# Mutating a minibinder against a Xanthomonadaceae phage-related protein

The target was a phage-related protein from Xanthomonadaceae, or possibly one domain of it.

Target sequence: MKENAEKIEAQFVPLELVFVDSTLKDLKKLPKDKRTQIGNSLTAVQHGRAPFLQFAHLHLPKGMSAIELKINGSPGFRCVYTTKVAGKLHVVYVGKKTTDGTDRQLIELVIKRVRKLS

Starting binder sequence: NQLEYLEELMKDLWDEILDLYKKMEKIKNDPKNEEKYESYKEEYHSMREWFLNLYFIYMRLKKRQQ

This is the structural model for those sequences.
């Protein structure tokens, strides 16, 4: 029992959540219920679980990885995070999806922000 | 500034947590709503953890500005 409790505690060291650049300000601009949906998903990921929201791996240049959380609708919303840096969960994009097929601007910004993470 | 954004986010989130708590209390101990109650309870715990994350970020940034 004591050994199991110690093992369980060691397994639940959550990732440190870090908002890159303006992403915290961008999150504040979203409707309250959308902020909470994103926040609940980020919390799940911090503890090694899958996010609650729909998500996809972004296709990024070699050596880069990021996950895009999706809230669909009119308007839709997107949140991108990466675990590139050990022990951390970096939020690198938060925003409203305003047009179909405009993921280029999102991708370019994500690449820029991920590259500067040490 | 980021401290102000966090304060506003935490205030809004606390109101959402209280609203969810009220919903939970309305259906508490109702066998017809047992699954819904458990779903609300899971969401409630997740929202409180999210609030603590914002609070820890807030305290860290506040300490750095002193």

All structures were computed, and every statement about binding rests on a prediction of the interface, not on a measurement.

## The first helix and the target's basic patch

Trial 1 changed the binder's D to Q at position 12, and predicted affinity fell sharply. D12 had rested against the target's K32 and formed salt bridges with K32 and R35. With Q there, the model found no reliable placement for the binder. An amide cannot balance a positive charge, so the acid was probably an anchor.

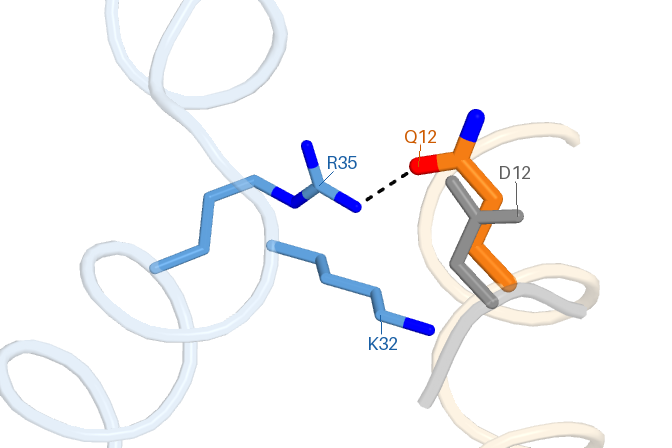
D to Q at position 12 beside the target's K32 and R35, with the old side chain gray, the new one orange and target residues blue. Dashes in these pictures mark polar contacts in a single prediction; the description keeps to bonds found in a majority of the models.

Trial 2, Y to F at position 5, made the design less likely to bind, by the model. Y5 had lain against the target's K25 and K28, whereas F5 reached only K25. The binder's E49 also lost contact with the target's T43. The hydroxyl may have helped hold the ring beside the lysines.

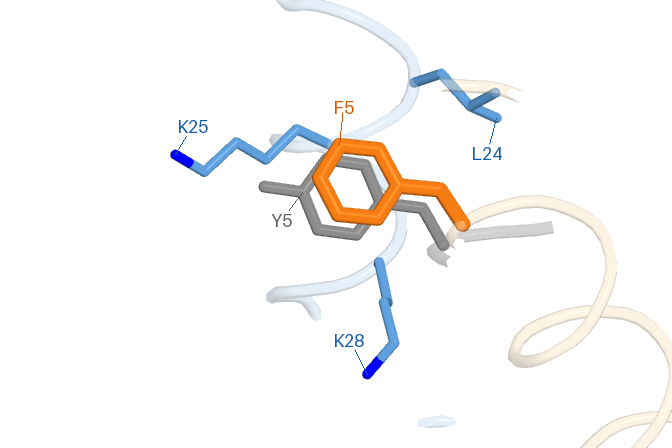
Y to F at position 5, with the target's L24, K25 and K28.

In trial 3, L to E at position 9 brought a large drop in predicted affinity. L9 had nestled among the target's L24, K28 and R35, and the mutant had no dependable docked structure. Lysine and arginine have long hydrocarbon stems, so this site probably needed a nonpolar partner despite its positive surroundings.

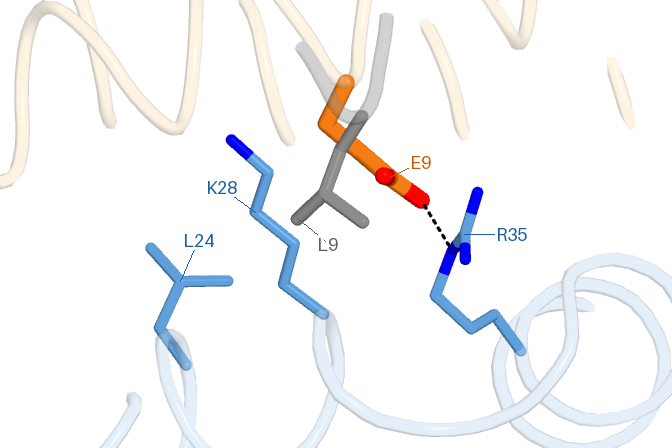
L to E at position 9, with the target's L24, K28 and R35.

Predicted affinity rose greatly in trial 4, with E to Q at position 16. Both side chains touched the target's K32 and hydrogen-bonded to T36. Elsewhere, the binder's S46 lost its hydrogen bond to the target's N40, and E49 left T43, so the contacts did not explain the gain. Removing a negative charge near the target's D33 may have relieved repulsion. This mutant replaced the starting design as the parent sequence, the basis for subsequent mutation and comparison.

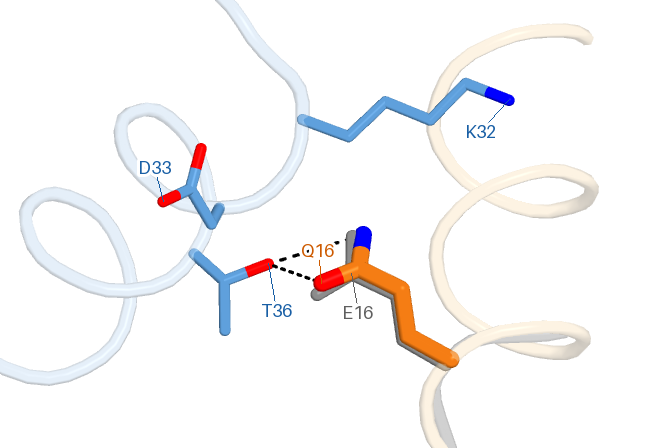
E to Q at position 16, with the target's K32, D33 and T36.

Trial 5 changed L to M at position 9, and the model judged binding more likely. M9 kept leucine's contacts with the target's L24, K28 and R35 and also reached L27. The binder's E49 returned to the target's T43, while Y5 lost a contact with L24. The longer, flexible side chain probably filled the nonpolar site better. M9 joined Q16 in the parent sequence.

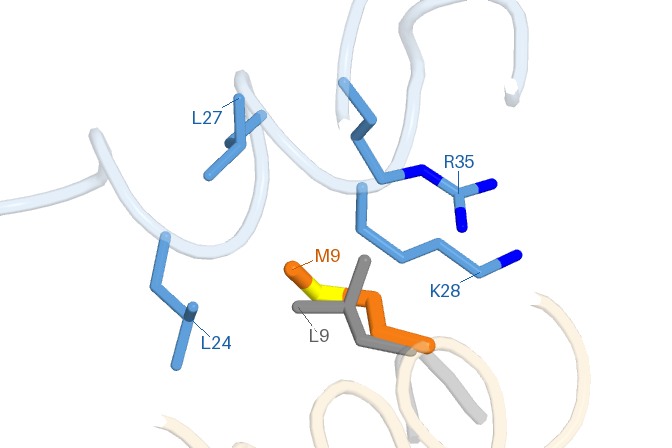
L to M at position 9, with the target's L24, L27, K28 and R35.

With Q to Y at position 16, in trial 6, the design became far less likely to bind, by the model. Q16 had hydrogen-bonded to the target's T36, but the tyrosine mutant could not be positioned with confidence. A rigid ring may have been too bulky here.

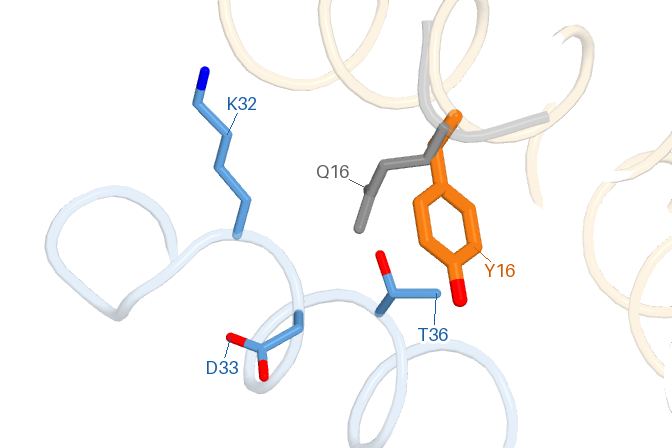
Q to Y at position 16, with the mutant laid onto the parent's pose beside the target's K32, D33 and T36.

## The middle of the second helix

Trial 7 introduced N to H at position 53, and predicted affinity fell. N53 had hydrogen-bonded to the target's T43 and Q46. H53 pressed against P14, T43 and Q46 and hydrogen-bonded to Q46 and H47, while the binder's E49 lost its contact with T43. The wider reach brought no benefit, perhaps because the ring crowded the site.

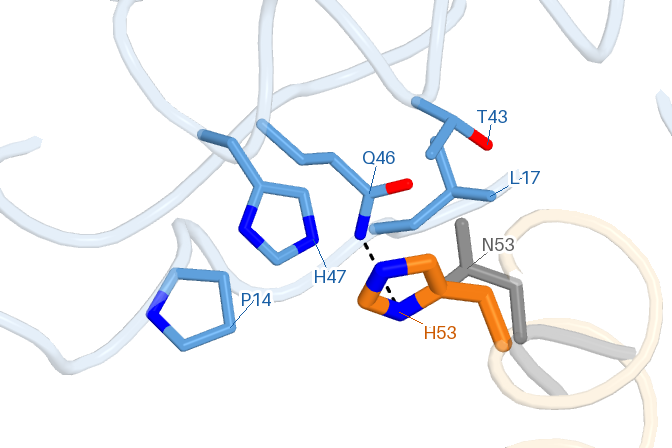
N to H at position 53, with the target's P14, L17, T43, Q46 and H47.

Trial 8, W to N at position 50, lowered predicted affinity steeply. W50 had covered the target's L17, L27 and G39. N50 made no lasting contact, and the binder docked differently. Glycine leaves room for a broad ring to lie close to a helix, and a small polar residue presumably could not fill that space.

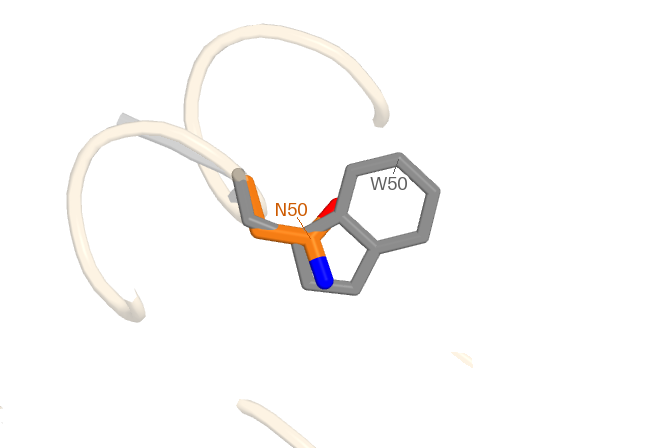
W to N at position 50, with the old binder laid onto the new pose and no target residue close enough to draw.

Predicted affinity was essentially unchanged in trial 9, which tested E to L at position 49. The binder's E49 had touched the target's T43 and formed a salt bridge with the target's R49. Leucine kept only the T43 contact, suggesting that the bridge contributed little or that nonpolar packing compensated. The parent sequence kept E49.

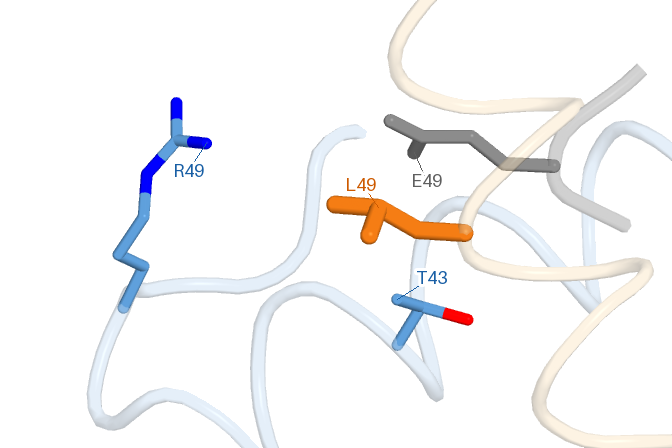
E to L at position 49, with the target's T43 and R49.

## Contacts along both helices

In trial 10, Y to Q at position 5 left the design less likely to bind, by the model. Like tyrosine, Q5 lay against the target's K25 and K28, although the binder's Q2 lost contact with L24. Together with the phenylalanine result, this suggested that the site favored a ring and a polar tip combined.

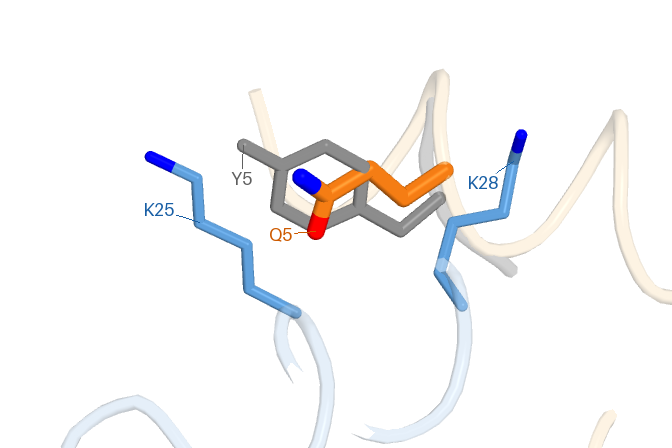
Y to Q at position 5, with the target's K25 and K28.

Trial 11 changed L to D at position 6, and predicted affinity plunged. L6 had packed against the target's L24, whereas D6 formed a salt bridge with K28. The binder's Q2, Y5 and E8 lost their packing against L24, K25 and K28, respectively. Its Y5 gained a hydrogen bond to the K28 backbone, L13 met the target's T36, and E42 met the target's F52. These additions apparently could not make up for the disrupted packing around L24.

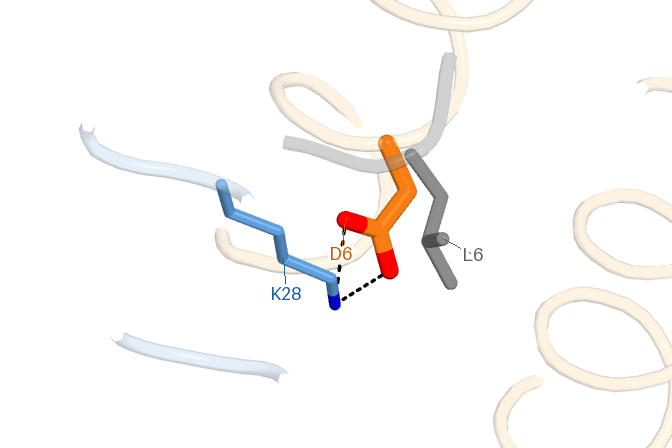
L to D at position 6 beside the target's K28, with the old binder laid onto the new pose.

The model rated binding less likely after trial 12, Q to I at position 16. Isoleucine touched the target's K32 but could not form glutamine's hydrogen bond to T36. Being uncharged was apparently not enough at this position.

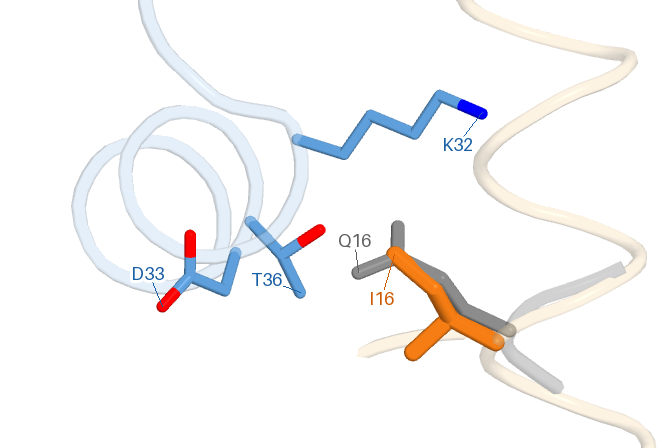
Q to I at position 16, with the target's K32, D33 and T36.

Trial 13, N to K at position 53, reduced predicted affinity. The hydrogen bonds to the target's T43 and Q46 disappeared, K53 found no stable partner, and the binder adopted another pose. Like histidine, lysine may have been too large, and its charge may also have been unwelcome.

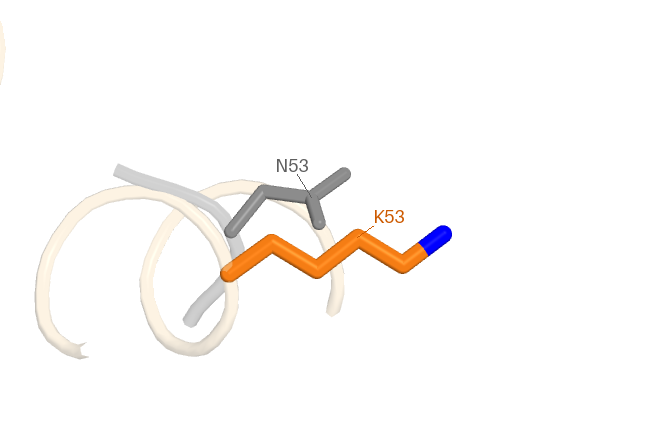
N to K at position 53, with the old binder laid onto the new pose and no target residue close enough to draw.

For Q to G at position 16, in trial 14, predicted affinity declined. Glycine lost the hydrogen bond to the target's T36 and made no persistent contact. It also tends to destabilize helices. The substitutions here collectively pointed to a need for a flexible, neutral side chain able to hydrogen-bond.

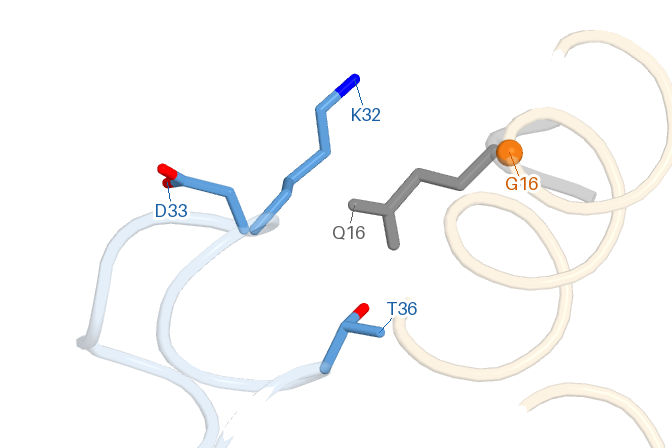
Q to G at position 16, with the target's K32, D33 and T36.

Trial 15 changed S to E at position 46, making the design much less likely to bind, by the model. S46 had sat against the target's N40, but E46 had no consistent contact and the binder shifted. Its E49 and N53 both lost the target's T43, and its I57 lost F19. A longer, charged residue probably did not fit this close approach.

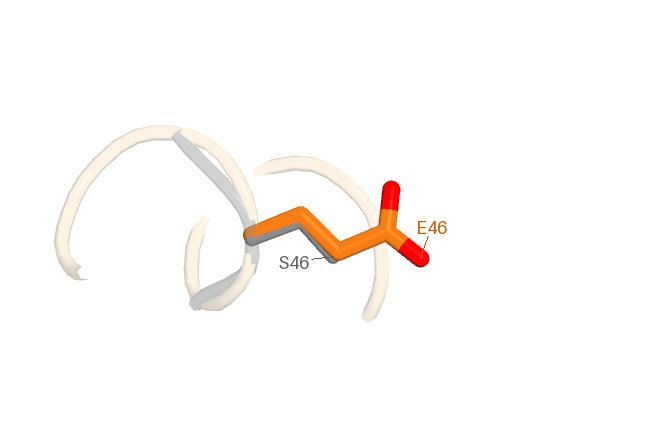
S to E at position 46, with the old binder laid onto the new pose and no target residue close enough to draw.

In trial 16, I to P at position 57 lowered predicted affinity. I57 had rested on the target's F19, while proline held no regular contact. The binder's S46 left the target's N40, and R60 lost its salt bridge with the target's E16. The binder's Q16 gained a hydrogen bond to the K32 backbone, and N53 touched the target's L17. Proline probably both removed nonpolar packing and distorted the helix.

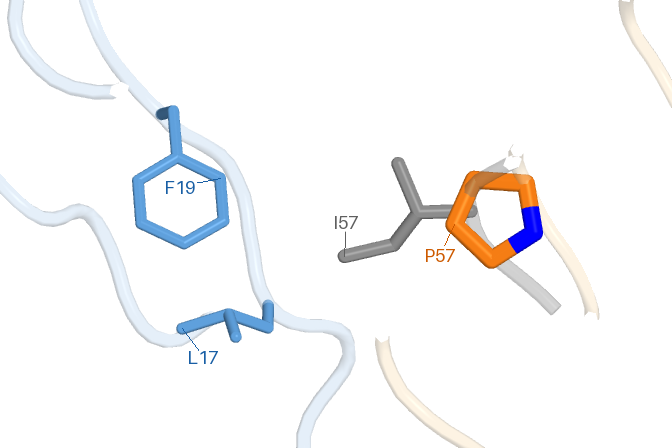
I to P at position 57, with the target's L17 and F19.

Trial 17 tested N to A at position 53, and predicted affinity rose. Alanine gave up the hydrogen bonds to the target's T43 and Q46 and only grazed those residues and L17. Since both larger replacements had fared worse, small size may have mattered more than polar contacts. Alanine's preference for helices may also have helped. A53 was carried forward.

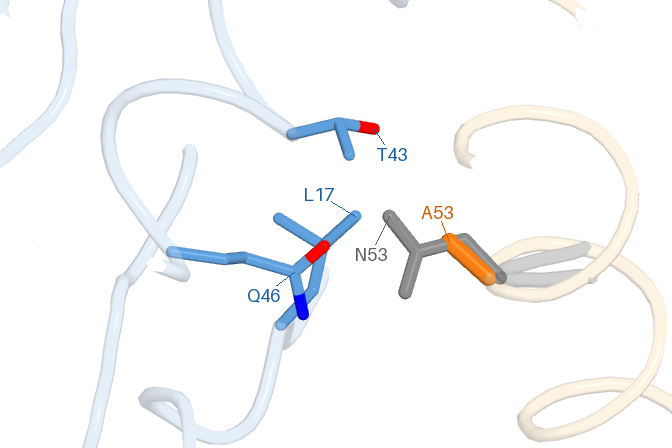
N to A at position 53, with the target's L17, T43 and Q46.

## The interface as a whole

The best design combined L to M at position 9, E to Q at position 16 and N to A at position 53. By the model, it was far more likely to bind than the starting design, and its interface was predicted with confidence.

Final binder sequence: NQLEYLEEMMKDLWDQILDLYKKMEKIKNDPKNEEKYESYKEEYHSMREWFLALYFIYMRLKKRQQ

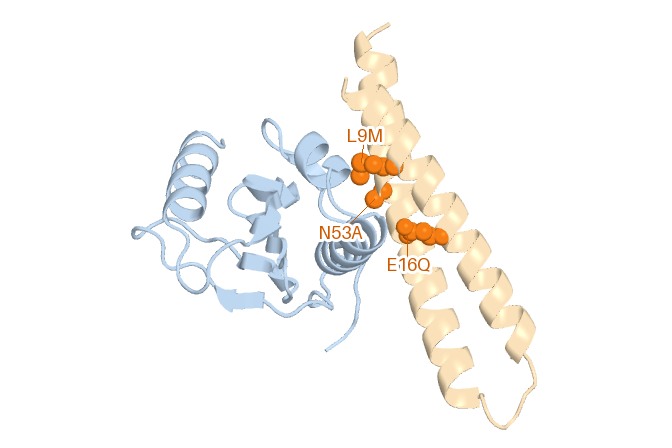
The final complex, with the target pale blue, the binder pale orange and side chains that differed from the start as orange spheres.

On the binder's first helix, the predictions favored nonpolar residues at positions 6 and 9, against the target's L24, with methionine at 9 also reaching L27. They favored tyrosine at 5 along the target's K25 and K28, an acid at 12 paired with K32 and R35, and neutral glutamine at 16 hydrogen-bonded to T36.

On the second helix, they favored tryptophan at 50 over the target's L17, L27 and G39, isoleucine at 57 against L17 and F19, and small residues at 46 and 53. Position 49 tolerated either glutamate or leucine. The choices to avoid, by the model, were acids at 6, 9, 16 or 46, loss of the charge at 12, a bulky ring at 16, a small polar residue at 50, larger side chains at 53, and glycine or proline in place of helical contact residues.